# Fitting a minibinder to a UTRA domain

The target is a UTRA domain-containing protein from the Burkholderia cepacia complex. Its site combines an exposed strand edge with a neighboring hydrophobic patch.

Target sequence: MQIENGRGAFVTEKAVSYKIDKRTRSLESMVRSDHDMVVKMLKTARIEAEPDVARALGLTLGADVWILDSLSTIDKKPAISARHSFPADPFPYLGERYRKARSITATLKTYGVESTRKSMLISARLAELADLNLPKLNWPASVLCTESLYVDQEGQSVIHGVSRFAGERMELQFD

Starting binder: MTFEEYPDEMIPLLLKLQKELGLEEIKAKIEPIDIKDPTSFYAIITWRKKGEEKPHKILKLFN

Folding the sequences together gives this model.
Amino acid sequence: MQIENGRGAFVTEKAVSYKIDKRTRSLESMVRSDHDMVVKMLKTARIEAEPDVARALGLTLGADVWILDSLSTIDKKPAISARHSFPADPFPYLGERYRKARSITATLKTYGVESTRKSMLISARLAELADLNLPKLNWPASVLCTESLYVDQEGQSVIHGVSRFAGERMELQFD
Amino acid sequence: MTFEEYPDEMIPLLLKLQKELGLEEIKAKIEPIDIKDPTSFYAIITWRKKGEEKPHKILKLFN
């Protein structure tokens, strides 16, 4: 069984210009081009994991995670708010290493870790109060949210990533 | 169609459906079935109309 666009709907290639990288390189890919993309590092911290994050990463309640909060610009406009969470115990000093390397992939490499995406959840929903900090959110609004889980070479969960984007900013091209 | 390509197609469609149908939420959970075959994955599509308590759900398998 397939979800088809069978009611005559058409998807053109212009509409999916945001690349949600299927590897941990998504932020790194965006940073590669200083002229087209800017990632602003908002926060790095070690905090107690929220229950949903602990569950996604296979951690006990009360376990610590590192968080990396960022805001990405696409086509010179602020667009994507993201949080990446990492189990804290296997990654001592991750925040400091990230601030120096400015790349999740490079940071994980210093621990001998390479990651791949295990799962992805994509949602489109009505905006909530927690979304008020998204760039250019005009209420009432739709929010596009992605949630990804990444595993290391041995199948252990190492990154939980959540990105949010104001849906009205996605250009959909139709005939 | 591969696991890595499917999200790119789904993102604009989910947003369009959410807006046109006035949905509270529509989401797609996407996971590989066989990690050695990138065309082998599944998606669980869940949506809820305004005022509904129980979501609608379908499963789609890819080969």
């Amino acid at each position: 069984m397939q979800i088809e666009n069978g009611r005559g709907a058409f998807v053109t290639e212009k509409a999916v210009s945001y690349k949600i990288d299927k590897r941990t390189r998504s932020l790194e890919s965006m940073v590669r081009s200083d002229h087209d993309m800017v990632v602003k590092m908002l926060k790095t911290a070690r905090i107690e994991a929220e229950p949903d994050v602990a569950r996604a990463l296979g951690l006990t309640l009360g376990a610590d995670v590192w968080i990396l909060d960022s805001l990405s610009t696409i086509d010179k406009k602020p667009a994507i708010s993201a949080r990446h969470s990492f189990p804290a115990d296997p990654f001592p000093y991750l925040g400091e290493r990230y601030r120096k390397a400015r790349s999740i992939t490079a940071t994980l490499k210093t621990y001998g870790v390479e990651s791949t995406r295990k799962s992805m959840l994509i949602s489109a929903r009505l905006a909530e109060l927690a979304d008020l900090n998204l760039p250019k959110l005009n209420w009432p609004a739709s929010v596009l949210c992605t949630e990804s889980l990444y595993v290391d070479q041995e199948g252990q969960s190492v990154i939980h990533g959540v990105s949010r984007f104001a849906g009205e900013r996605m250009e959909l091209q139709f005939d | 169609m591969t696991f890595e390509e499917y999200p790119d197609e789904m993102i604009p469609l989910l947003l369009k459906l959410q807006k046109e149908l006035g949905l509270e939420e529509i989401k797609a959970k996407i996971e590989p079935i066989d990690i050695k075959d990138p065309t082998s994955f599944y998606a669980i599509i869940t949506w809820r109309k305004k005022g509904e308590e129980k979501p609608h759900k379908i499963l789609k398998l890819f080969n």

The 63-residue binder pairs its first strand with target residues 120–126 and lays its helix across target I122, L144 and M170. All structures and outcomes here are computed, with each change judged from a predicted complex rather than measured. Each design is compared with the best so far, the parent sequence. Residues belong to the binder unless marked as the target's.

## The helix and its flanks

What does F3E/K60F do? F3, in the N-terminal loop, grazes target R117, K118 and S119. K60, on the third strand, meets target Q2.

Prediction: The design ranks far lower, with no reliable docking. Losing the ring at position 3 may matter, but the two mutations cannot be separated.

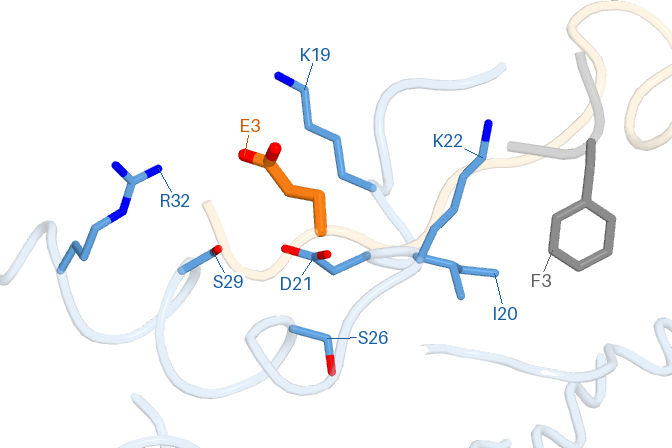
F3E near target K19, I20 and D21, with the old side chain gray, the new one orange and target residues blue. Only one of the repeated predictions is pictured each time, with dashes for its possible hydrogen bonds; the discussion ignores those that don't recur across predictions.

How does E4D/L15H/I30W fare? E4 has no lasting target contact, and L15 rests against target G167 and M170. I30 pairs its backbone with target M120 and touches target I122.

Prediction: Binding is predicted to be much weaker, and the placement is uncertain. Polar histidine may suit the greasy patch poorly, or tryptophan may crowd the strand.

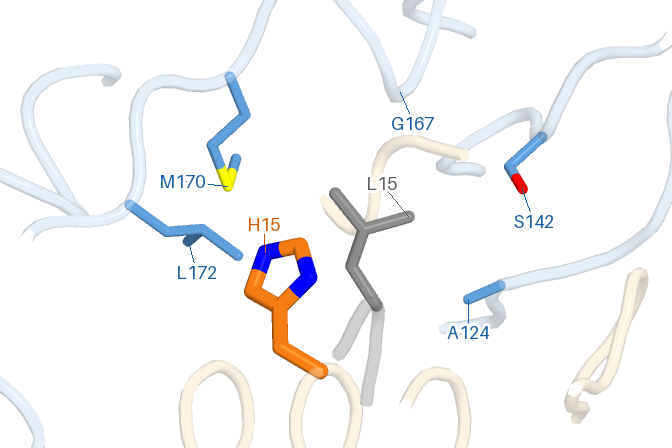
L15H beside target G167 and M170.

What about K19V/K27A/K60M? These lysines touch target S142 from the helix, target L121 and S123 from the first strand, and target Q2, respectively.

Prediction: The ranking hardly moves, though the binder shifts. V19 skims target S142, A27 keeps target S123, and M60 brushes target G8. None of these charges seems essential here.

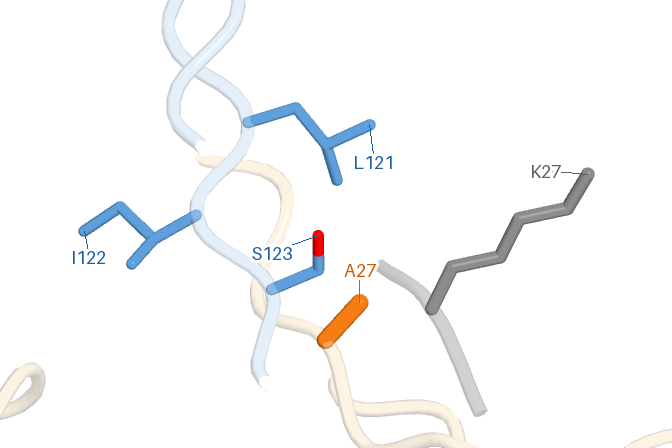
K27A beside target L121, I122 and S123.

What happens with K19Q alone? It replaces the lysine against target S142 with a neutral amide.

Prediction: It ranks much lower and finds no dependable pose. Valine was tolerated in the previous combination, so lost charge is an incomplete explanation, and the contacts offer no other.

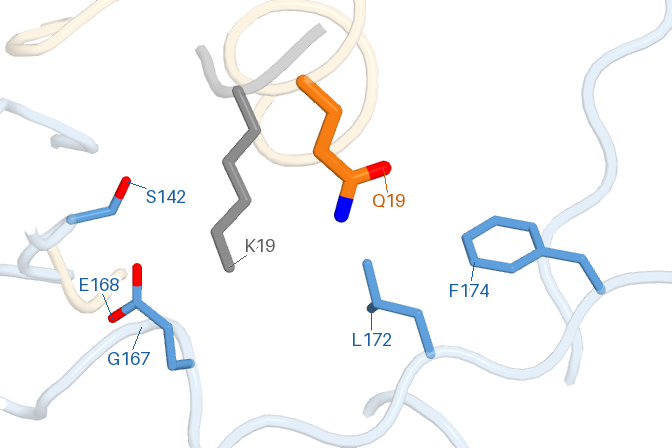
K19Q near target S142, G167 and E168.

Where does E5K/L15M/F62L land? E5 lightly touches target K22, L15 lies on target G167 and M170, and F62, on the third strand, has no consistent partner.

Prediction: Far lower, with an unsettled complex. A positive charge near target K22 or a more flexible side chain at position 15 could contribute, but neither is tested alone.

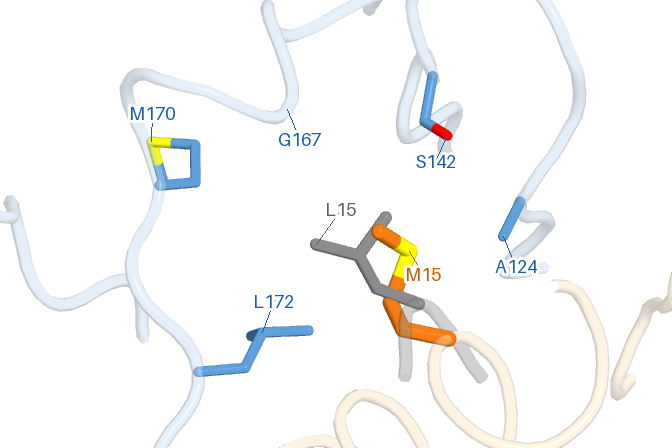
L15M beside target G167 and M170.

What follows from Q18F/P55I/I58L? The helix's Q18 contacts target A124 and R125 and hydrogen-bonds to target S142. P55 sits in a loop without a partner, while I58 touches target I3.

Prediction: The design is predicted to bind much more weakly, with no trustworthy placement. Phenylalanine cannot make glutamine's hydrogen bond, one plausible cause among three mutations.

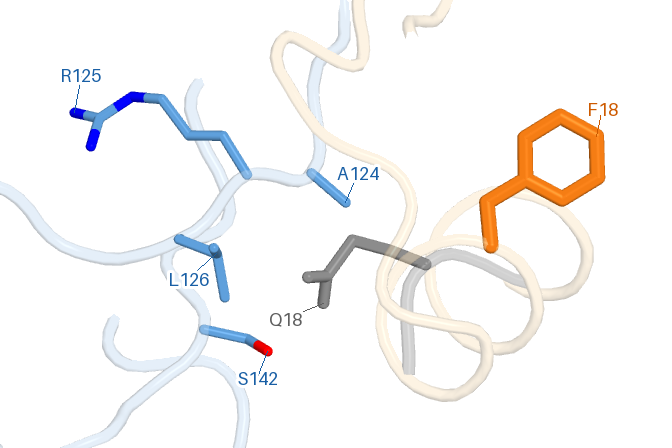
Q18F among target A124, R125, L126 and S142.

## The paired strand and the N-terminal end

What does K29Y change? K29 extends from the first strand onto target L121.

Prediction: The design ranks higher and becomes the parent sequence. Y29 reaches target S119 as well as L121, its flat ring probably covering this strand surface better than a flexible lysine.

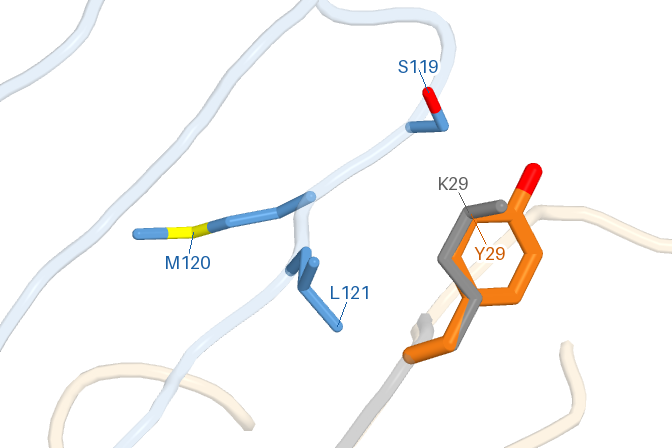
K29Y beside target S119, M120 and L121.

How does F3A/K50G compare? F3 now rests against target R117 and S119, while the loop residue K50 makes no lasting contact.

Prediction: Much weaker binding is expected. Neither new residue engages the target, the binder moves, and K19 loses contact with target E171. As with F3E, the missing ring is a suspect, though glycine could also loosen its loop.

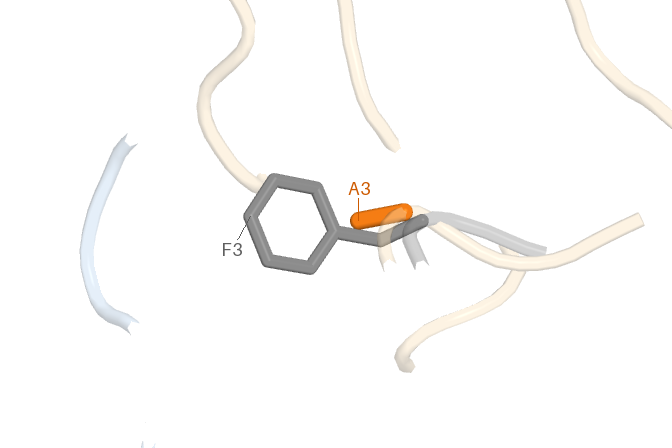
Close-up of F3A, with no target residue near enough to draw.

What comes of Y6F/M10L? Both lie early in the helix, where Y6 grazes target I20 and M10 rests against it.

Prediction: This pair ranks higher and is carried forward. F6 has no steady partner and L10 only brushes target I122, so their contacts do not explain the gain. The binder repositions, giving D8 a salt bridge to target R32 but placing it near the like-charged target E28. K19 loses its salt bridge to target E171.

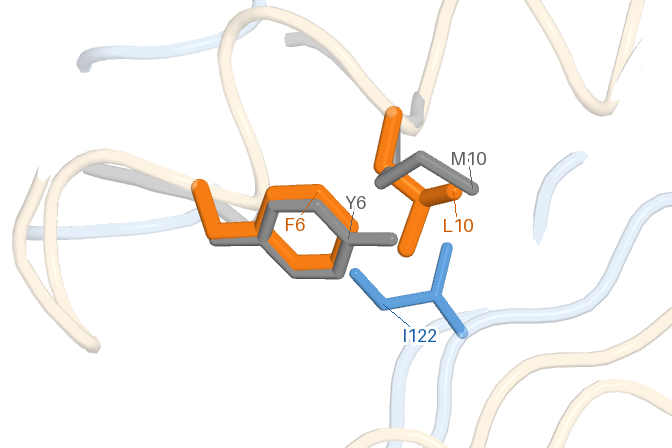
Y6F/M10L with target I122.

And E4Y/E9K/I11M? E4 forms a salt bridge with target R117 and a backbone hydrogen bond to target R32. E9 skims target I20, while I11 contacts target V31, I122, L144 and M170.

Prediction: The design is predicted to bind more tightly, and all three mutations join the parent sequence. Y4 only grazes target R117, but K9 hydrogen-bonds with target R23 and the backbone of target S26 and E28. M11 contacts target I122, L144, T146 and M170.

In the shifted pose, M1 reaches target T24, F6 meets target I20 and T24, and D8 leaves target E28. Lysine's reach and methionine's adaptable shape may both help, though neither is isolated.

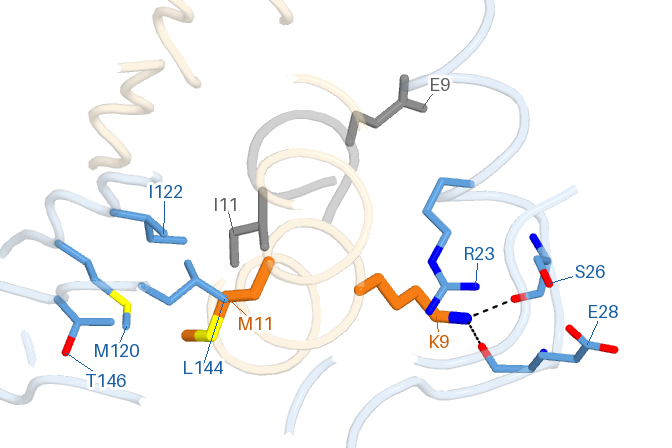
E9K and I11M with target R23, S26, E28, I122, L144 and T146.

## The two sides of the helix

What is the effect of K19Y/E25Y? In this parent sequence, K19 again forms a salt bridge with target E171. E25, on the first strand, touches target S123 and R125.

Prediction: It ranks lower. Y19 has no stable partner and Y25 keeps only target R125. The binder shifts, and K9 loses its bond to target R23. Giving up the salt bridge may be part of the cost.

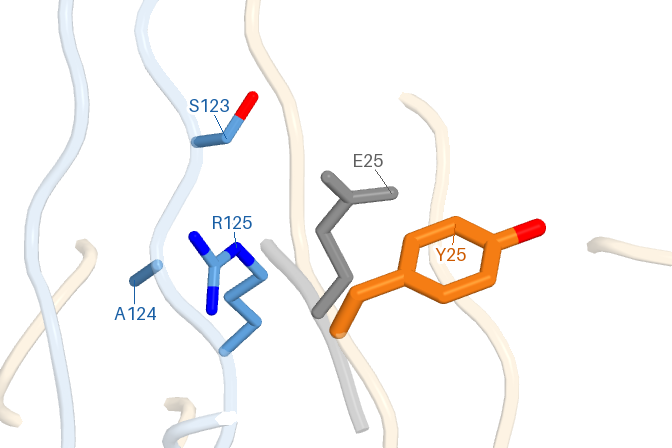
E25Y beside target S123, A124 and R125.

How about F6Y/L15F/K49P? F6 lies against target I20 and T24, and L15 against target L144, G167 and M170. The loop residue K49 has no steady partner.

Prediction: The design stays about level, and the parent sequence stands. F15 keeps leucine's contacts and adds target S142, so a ring appears to fit. Y6 disengages and K9 loses bonds to target R23 and S26, perhaps offsetting any benefit.

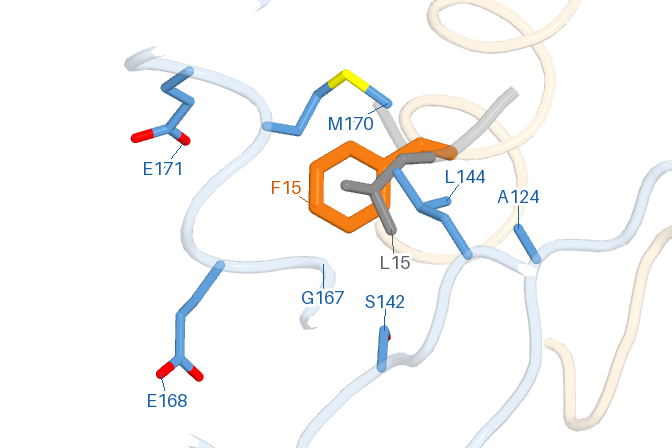
L15F among target S142, L144, G167 and M170.

## The binder's sheet

What does L10F/I26F/K60R bring? L10 touches target I20, and I26 pairs its backbone with target A124. K60 now hydrogen-bonds to target S17, contacts target I20 and forms a salt bridge with target D21.

Prediction: Binding is modelled as much weaker. F10 moves to target I122, F26 meets target V16 in place of the backbone pairing, and R60 disengages. The two added rings may force the binder out of position.

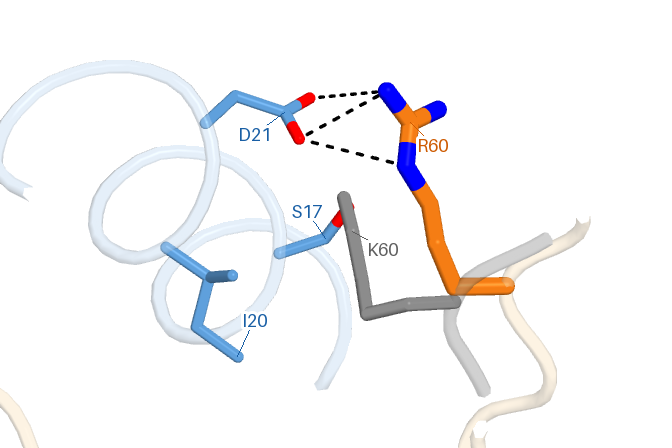
K60R near target S17, I20 and D21.

What does E25Y do by itself? The glutamate it replaces touches target S123 and R125.

Prediction: The rank is essentially unchanged, so the mutation is not kept. Y25 retains target R125. This points to K19Y, alone or in combination, as the source of the K19Y/E25Y decline.

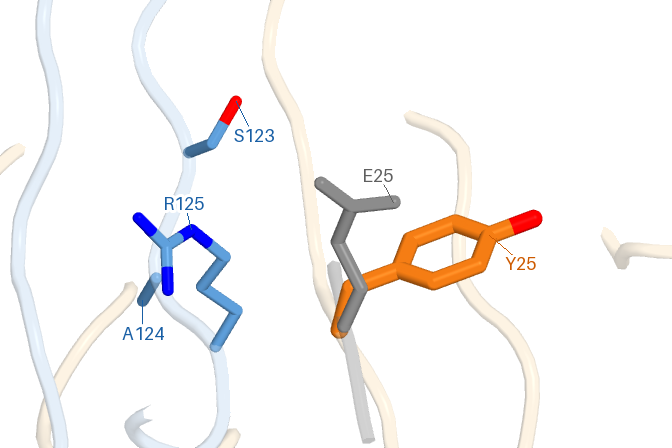
E25Y alone, beside target S123, A124 and R125.

How does K27R/I30F/K60I rank? K27 contacts target L121 and S123, I30 engages target M120 and I122, and K60 meets target S17, I20 and D21.

Prediction: It roughly ties with the parent sequence, which stays. R27 keeps target L121, and F30 preserves both the backbone bond and the contact with target I122. I60 disengages, while F3 and Y4 gain contacts around target residues 116–118. K60's bonds therefore look dispensable in this combination.

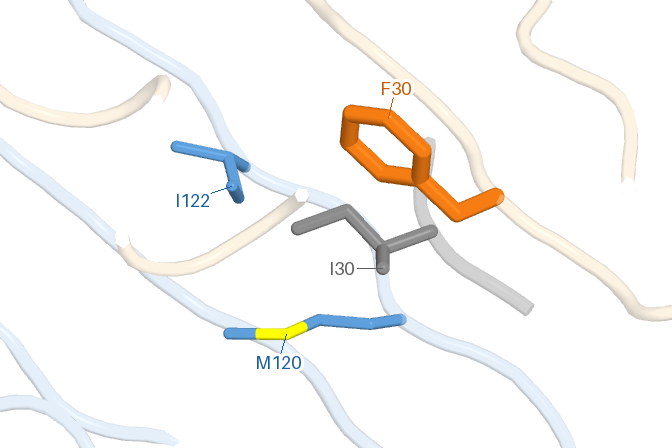
I30F beside target M120 and I122.

What difference does Y29W make? Y29 covers target S119 and L121.

Prediction: Next to none, and tyrosine remains. W29 touches the same residues, suggesting that the smaller ring already covers the useful surface.

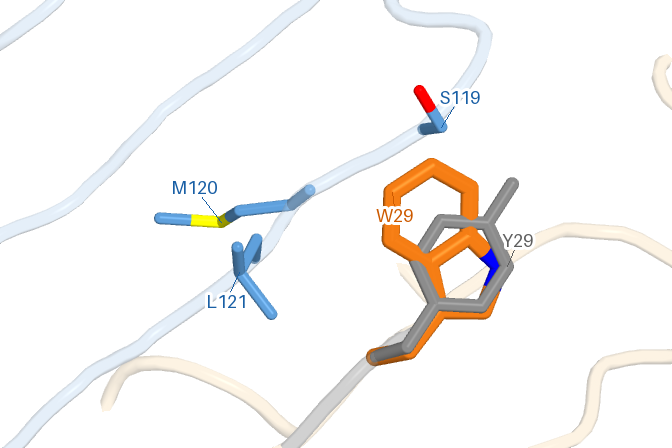
Y29W beside target S119, M120 and L121.

## What this target wants

The best design carries E4Y/Y6F/E9K/M10L/I11M/K29Y. It ranks far higher than the start and has a confidently predicted interface.

Final binder: MTFYEFPDKLMPLLLKLQKELGLEEIKAYIEPIDIKDPTSFYAIITWRKKGEEKPHKILKLFN

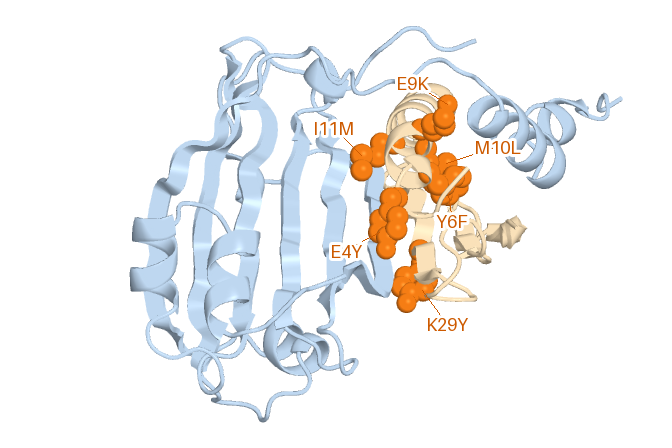
The final complex, with the target pale blue, the binder pale orange and side chains that differ from the start as orange spheres.

The predictions favor a strand whose backbone pairs with the target through positions 24, 26, 28 and 30, with an aromatic side chain at 29 over target S119 and L121. Positions 25 and 27 appear more permissive.

On the helix, they favor hydrophobic side chains at 11, 14 and 15 against target I122, L144 and M170, and at 6 and 10 against target I20. Polar residues line the edges: K9 reaches the backbone of target S26 and E28, Q18 bonds to target S142, and K19 pairs with target E171. The final model also sets W47, I58 and K60 against the target helix spanning residues 13–21.

Avoid glutamine at 19 and be wary of tyrosine there. Removing the ring at 3, replacing Q18, putting histidine or methionine at 15, and adding rings at both 10 and 26 also accompany large predicted losses, though always alongside other mutations.